Designing a small helical binder against adenosylhomocysteine nucleosidase

The target is adenosylhomocysteine nucleosidase from Spirochaetaceae.
Target sequence: MVVVLAAMQQELDGIVQAQEHGWRPALQTRVTGVGKVMAAMTTQRIIDELAPQAVLMVGVAGGLNPRLSIGDVVVGAETLQHDLDVTALGIPRGTVPFTGYRWLAGDEQLLQAAKHTILPGKNEAGQPVQLHAGRILTGDQFMSRAAQQQHRYLVDELNGDAVDMESAAVAQVCVCNNIPHLVLRVISDTADGSARVDFWRFLPRAGQRIQQLTAAVLDAAGNRFMADR
Starting binder sequence: GDDERKERRIRRLERRLRRLFRQLNRAMRRQVRLSQRARRSRGGGSPALRRAIRRVRRRIKRLMQQMADAFEQLVDVDPDAADRDFDLTED
Every structure and every binding outcome below is computed by a structure prediction model; none of it has been measured in an assay.

Round 1 makes two swaps in the binder's second helix, M67→L and A68→K. Once they are introduced, the binder becomes, by prediction, a far weaker binder than the baseline, meaning the best design so far, which here is the starting design. Before the change, M67 lies against the target's W200, and the small A68 sits against W200 and R201. Afterwards the model finds no placement of the binder it can trust, so there are no new contacts to read. A likely contributor is K68, which brings a long, positively charged side chain toward the target's own positive R201. The two swaps are tested only together, though, so neither can be blamed alone. The baseline stays as it was.

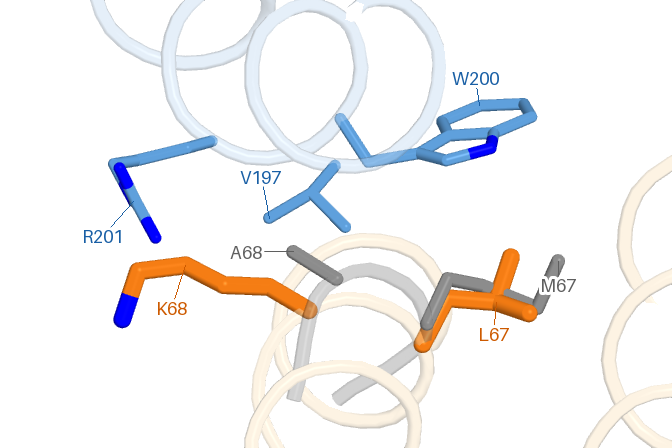
Close-up of M67→L and A68→K near target residues V197, W200 and R201, with the old side chains gray, the new ones orange and the target's residues blue. Here and below, any dashes link polar atoms that lie close in one sampled model; a bond that most other predictions lack is treated as absent in the text.

Round 2 is a single swap in the same helix, M64→S. It leaves the binder's predicted hold on the target tighter than the baseline's. M64 is a large, greasy side chain touching the target's Q10, W200, L203 and P204. S64 is much smaller: it keeps only P204 as a packing partner, but its side chain forms a hydrogen bond to the backbone of W200. Losing that much packing would often cost binding, so the result is a useful surprise. Perhaps the new polar contact more than makes up for the loss. S64 is carried forward into the baseline.

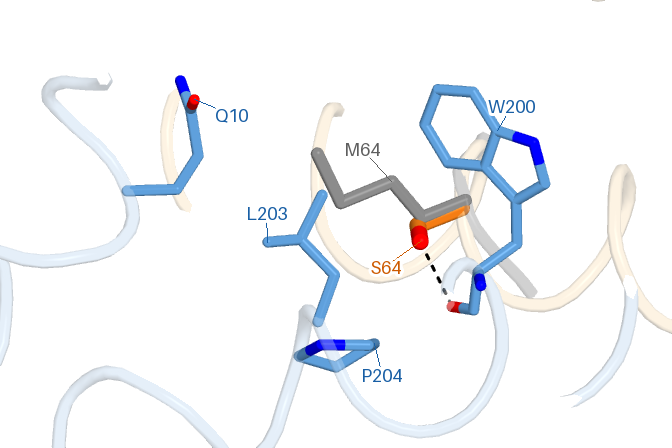
Close-up of M64→S near target residues Q10, W200, L203 and P204.

Round 3 moves to the first helix with Q31→D. Scoring this swap suggests poorer binding to the target than the baseline. Q31 rests on the target's Q9 and hydrogen-bonds to both Q10 and D13. D31 keeps Q9 and the bond to Q10, but the bond to D13 is gone, and two negative charges now sit near each other. That repulsion probably explains at least part of the drop. Nearby, the binder's R57 also loses its salt bridge with the target's E20 and its contact with Q17. Q31 stays.

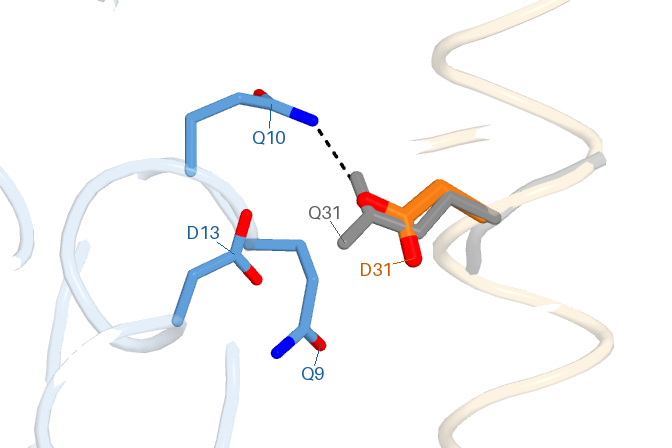
Close-up of Q31→D near target residues Q9, Q10 and D13.

Round 4 pairs two swaps on the first helix, V32→Q and S35→E. Relative to the baseline, the predicted affinity of this binder for the target is raised. V32 only grazes the target's Q9, and Q32 does little more, brushing Q9 and V31. S35 also starts at the fringe, while E35 settles against Q9. It does so close to the target's D13, a like charge that should not help by itself. The binder's M28 also picks up a contact with the target's M8. The contacts do not say clearly why the pair helps, or which swap matters more. Both join the baseline.

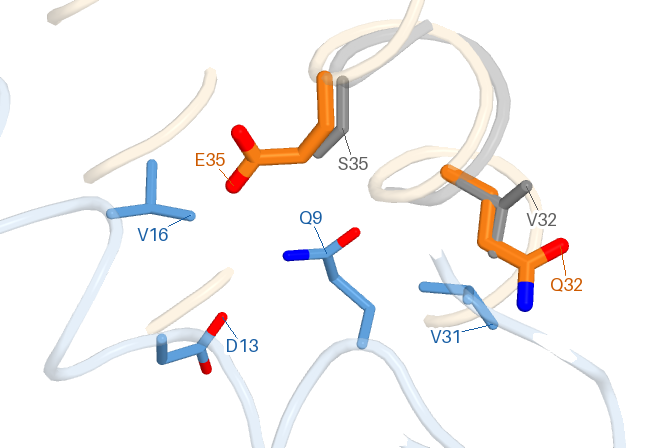
Close-up of V32→Q and S35→E near target residues Q9, D13, V16 and V31.

Round 5 tries E7→Q and L24→V, both on the first helix. The complex between the target and this variant is predicted to bind about as tightly as the baseline. E7 has no steady contact with the target, and neither does Q7. L24 lies against the target's W200, and V24, slightly smaller but still greasy, does the same. Keeping a nonpolar side chain against that aromatic ring may be why little changes. With no predicted gain, the baseline is kept.

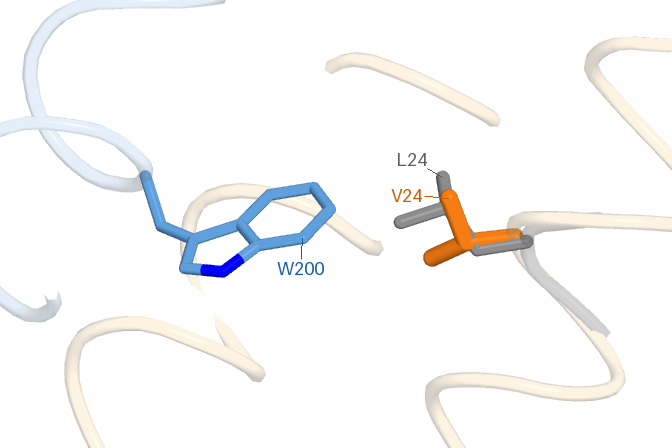
Close-up of L24→V near target residue W200.

Round 6 returns to position 31 with Q31→R. With R31 in place, predicted binding falls far below the baseline. The baseline's Q31 touches Q9 and hydrogen-bonds to the target's Q10 and D13. R31 bonds to Q9 instead and reaches V31 of the target, giving up both earlier bonds. The whole binder shifts: M28 leaves Q10, E35 leaves Q9, and the binder's R39 ends up near the target's R45, positive beside positive. A positive charge near D13 might look attractive on paper, but arginine is probably too large to take glutamine's place without disturbing the fit. Q31 stays again.

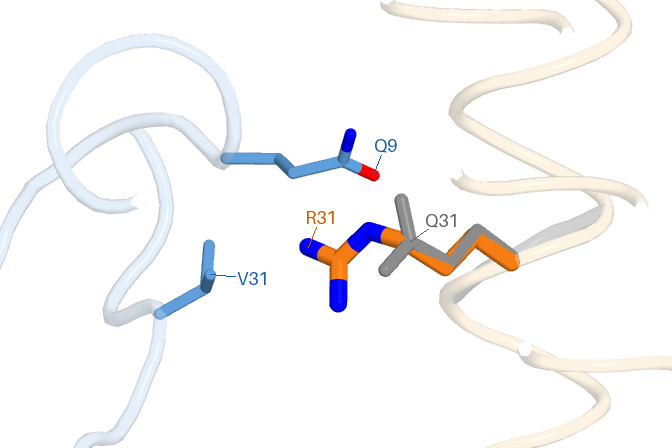
Close-up of Q31→R near target residues Q9 and V31, with the old binder laid onto the new pose.

Round 7 combines E35→N on the first helix with R57→K on the second. Once these are introduced, the binder becomes a weaker binder than the baseline, according to the model. N35 still rests on the target's Q9 and no longer places a negative charge near D13. R57 is a busy residue, with salt bridges to the target's D13 and E20 and packing on D13 and Q17. K57 keeps only the packing on D13. Losing those salt bridges is a plausible cost, but the pair does not show how much each swap contributes. The baseline is unchanged.

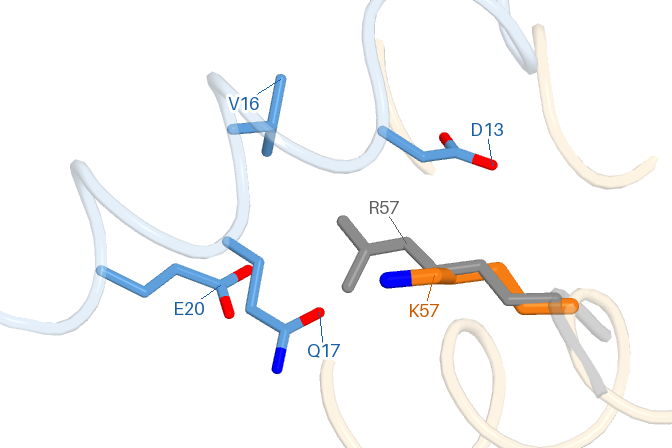
Close-up of R57→K near target residues D13, V16, Q17 and E20.

Round 8 changes A81→L in the third helix and F86→H in the loop after it. The pair leaves the predicted hold of the binder on the target looser than the baseline's. A81 meets the target's R196 through a backbone hydrogen bond, and L81 keeps it, as a backbone contact can survive a change of side chain. F86 packs against R196, whereas H86 only skims it. The smaller, more polar ring may therefore account for some of the loss, though L81 cannot be cleared. Neither swap is kept.

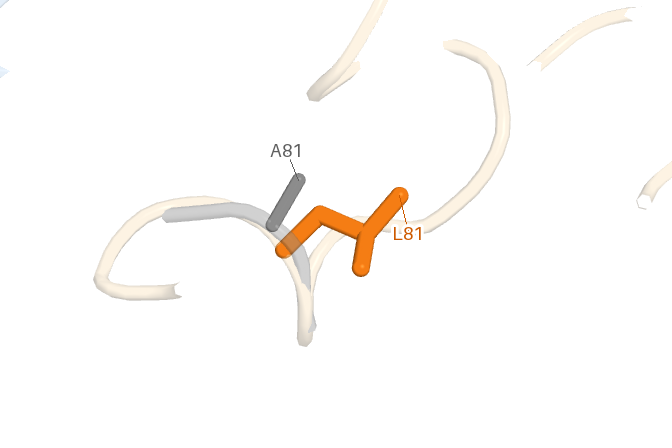
Close-up of A81→L on the binder, where no target residue is close enough to be drawn.

Round 9 pairs Q31→D with S64→A. Scoring the two together suggests far poorer binding to the target than the baseline. As in round 3, D31 keeps a bond to Q10 but loses the one to D13 and faces that residue's like charge. A64 still touches P204, but with no polar group on its side chain it cannot make the hydrogen bond to the backbone of W200. Both losses plausibly hurt, and the pair cannot divide the cost between them. The baseline keeps Q31 and S64.

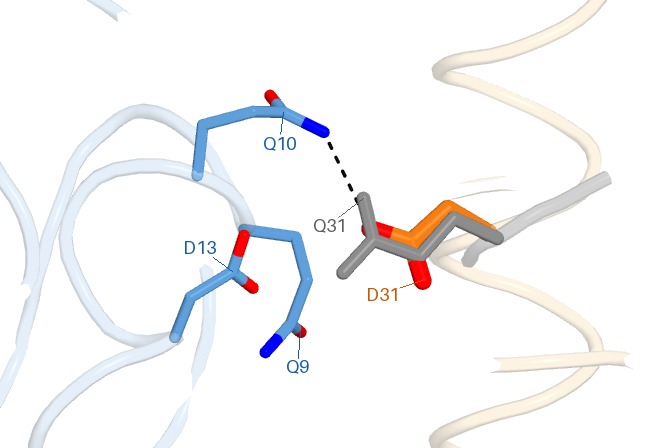
Close-up of Q31→D near target residues Q9, Q10 and D13.

Round 10 takes R57→K again, now with Q65→L on the same helix. Relative to the baseline, the predicted affinity of this binder for the target is neither clearly raised nor lowered. K57 again gives up the salt bridges to D13 and E20 and the contact with Q17. Q65 only grazes W200 and R201, while L65 lies firmly against the target's R201 and P204. The new greasy contact may offset what K57 loses, but that needs R57→K on its own for comparison. The baseline stands.

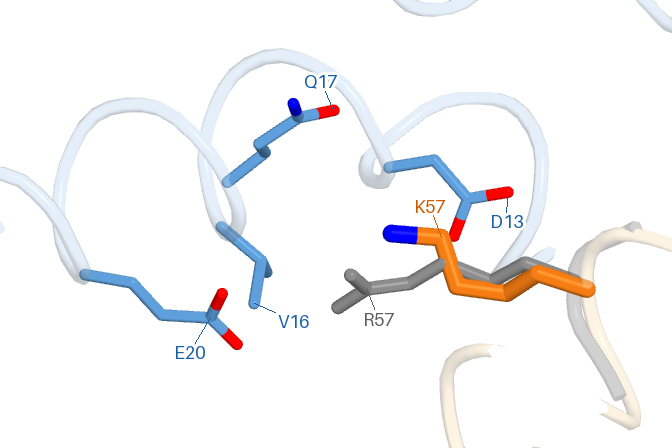
Close-up of R57→K near target residues D13, V16, Q17 and E20.

Round 11 supplies that comparison: R57→K alone. The complex between the target and this variant is predicted to bind less tightly than the baseline. K57 retains its packing on D13 and loses both salt bridges and Q17. Farther away, the backbone hydrogen bonds from the binder's A81 and A82 to the target's R196 disappear too. Lysine carries the same charge as arginine, so charge alone is not enough here; arginine's broader charged group probably serves the two acids better. Set beside round 10, this hints that L65 is helpful. R57 is retained.

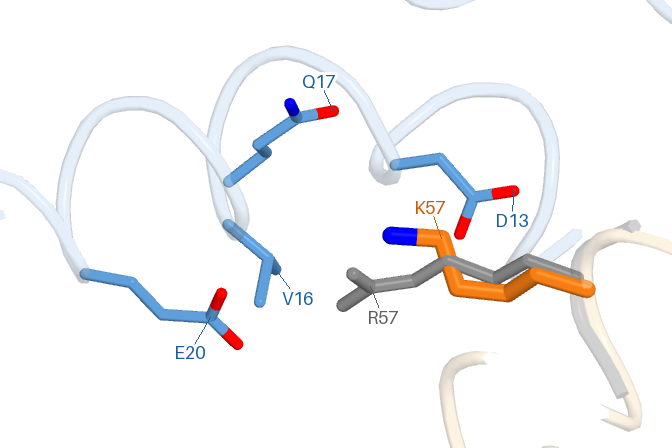
Close-up of R57→K as a lone swap near target residues D13, V16, Q17 and E20.

Round 12 makes R39→L on the first helix and E72→D on the second. With both in place, predicted binding falls below the baseline. R39 packs on the target's R30 despite the matching charges; L39 lies against R45 instead. E72 touches V197 and forms a salt bridge with R201, and the shorter D72 keeps the salt bridge but not V197. The binder also shifts, and Q31 loses its bonds to Q10 and D13. That loss may matter most, though which swap sets off the shift is unknown. Both are dropped.

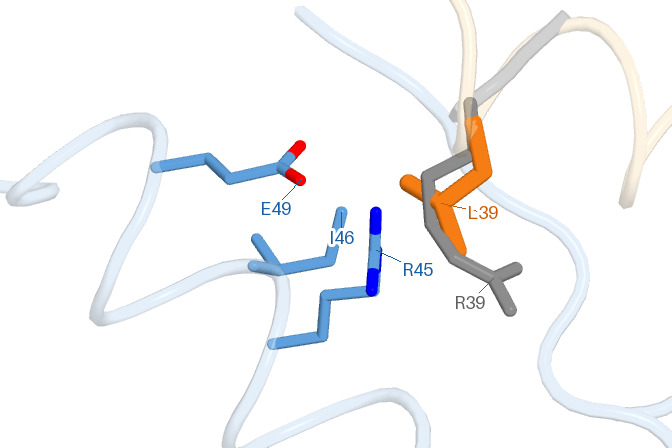
Close-up of R39→L near target residues R45, I46 and E49, with the old binder laid onto the new pose.

Round 13 tries R57→Y together with R84→L in the loop near the binder's end. Once these are introduced, the binder becomes a far weaker binder than the baseline, by prediction. No trustworthy placement remains, so the new contacts cannot be described. In the baseline, R57 pairs with the target's D13 and E20, and R84 bonds to R196 through its backbone. Tyrosine carries no positive charge to offer those acids, which may contribute, but the swaps are not separated. The baseline holds.

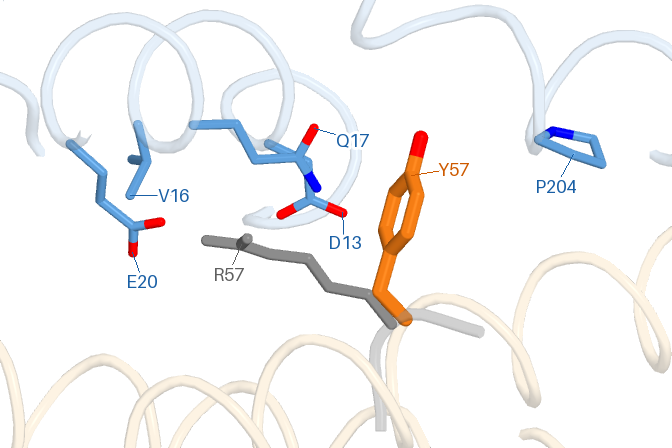
Close-up of R57→Y near target residues D13, V16, Q17, E20 and P204.

Round 14 swaps R57→Q and Q65→M on the second helix. The pair leaves the predicted hold of the binder on the target about as it was in the baseline. Q57 trades the salt bridges for a single hydrogen bond to D13, keeping some packing there. M65, like L65 earlier, rests on the target's R201 and P204, where Q65 only grazes its neighbors. One reading is that the greasy contact at 65 again covers a loss at 57, but neither swap is tested alone here. The baseline does not change.

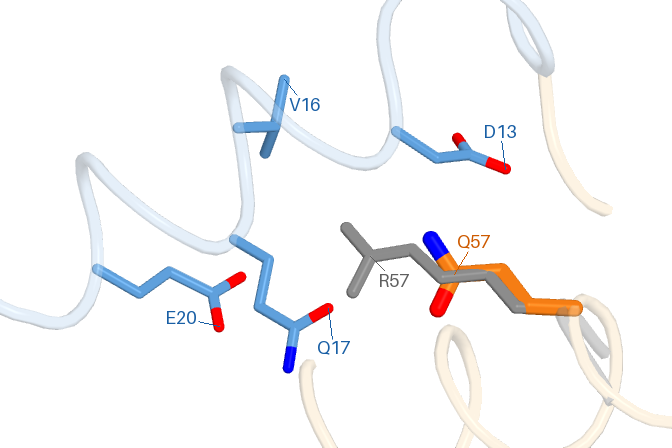
Close-up of R57→Q near target residues D13, V16, Q17 and E20.

Round 15 isolates E35→N. Scoring it suggests poorer binding to the target than the baseline. E35 packs on Q9 with its charge near that of D13. N35 keeps Q9, adds a hydrogen bond to it and removes the like charge, so local contacts alone would suggest an improvement. Elsewhere, M28 loses M8, and S64 loses its bond to the backbone of W200. Why this swap should disturb them is not clear from the contacts. E35 stays.

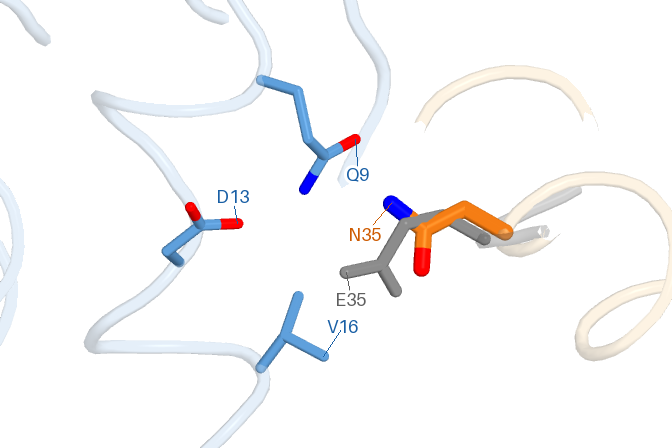
Close-up of E35→N near target residues Q9, D13 and V16.

Round 16 combines L24→F and R39→Y, both on the first helix. Relative to the baseline, the predicted affinity of this binder for the target is lowered. F24 keeps W200 and adds L203, while Y39 merely brushes the target's Q28 and R30, where R39 had packed on R30. The binder's F86 also loses its contact with R196. The larger ring at 24 may crowd its surroundings, but the contacts do not settle it, and the swaps are not separated. Neither is kept.

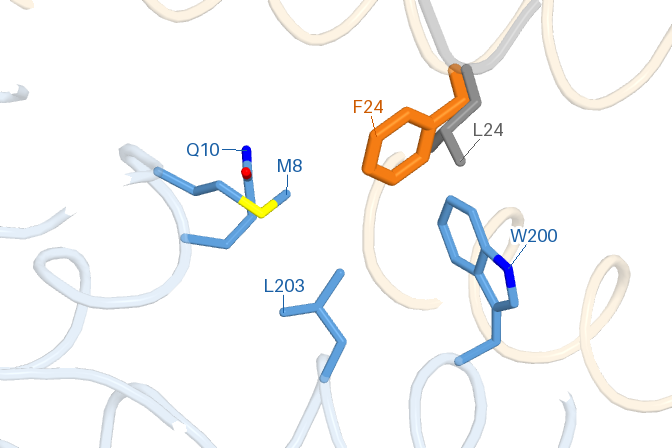
Close-up of L24→F near target residues M8, Q10, W200 and L203.

The best design is therefore the baseline set in round 4, which differs from the start by M64→S, V32→Q and S35→E. It is predicted to bind far more tightly than the starting design.
Final binder sequence: GDDERKERRIRRLERRLRRLFRQLNRAMRRQQRLEQRARRSRGGGSPALRRAIRRVRRRIKRLSQQMADAFEQLVDVDPDAADRDFDLTED

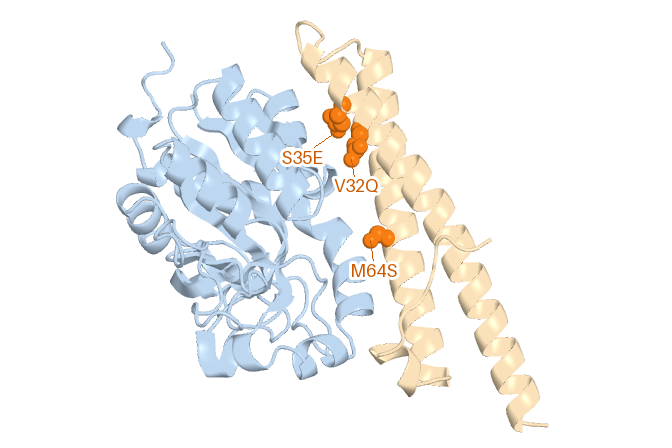
The whole final complex, with the target pale blue, the binder pale orange and the side chains that differ from the start shown as orange spheres.

What, then, does this target want from a binder? The predictions favor a neutral, hydrogen-bonding side chain at position 31, where glutamine reaches both Q10 and D13; aspartate and arginine each lose the D13 bond and do worse. At 57 they favor arginine, facing the acidic D13 and E20. Lysine alone is weaker, and the replacements that break even do so only beside a greasy residue at 65, which makes leucine or methionine there worth testing alone.

Around W200, the predictions favor a modest nonpolar side chain at 24 and a small polar one at 64, where serine can bond to the backbone of W200. At 68, keeping a small side chain is the cautious choice, since lysine was tried only alongside a change at 67. At 35, glutamate beats asparagine for reasons the contacts leave open. Replacing R39, E72 or F86 has not helped, though each was changed only as part of a pair.

The things to avoid are a negative charge at 31 facing D13, the loss of the salt bridges at 57, and any swap that shifts the binder enough to break the bonds made by Q31. A final caution is that counting contacts is not enough: serine at 64 touches less of the target than methionine did, yet is predicted to bind better.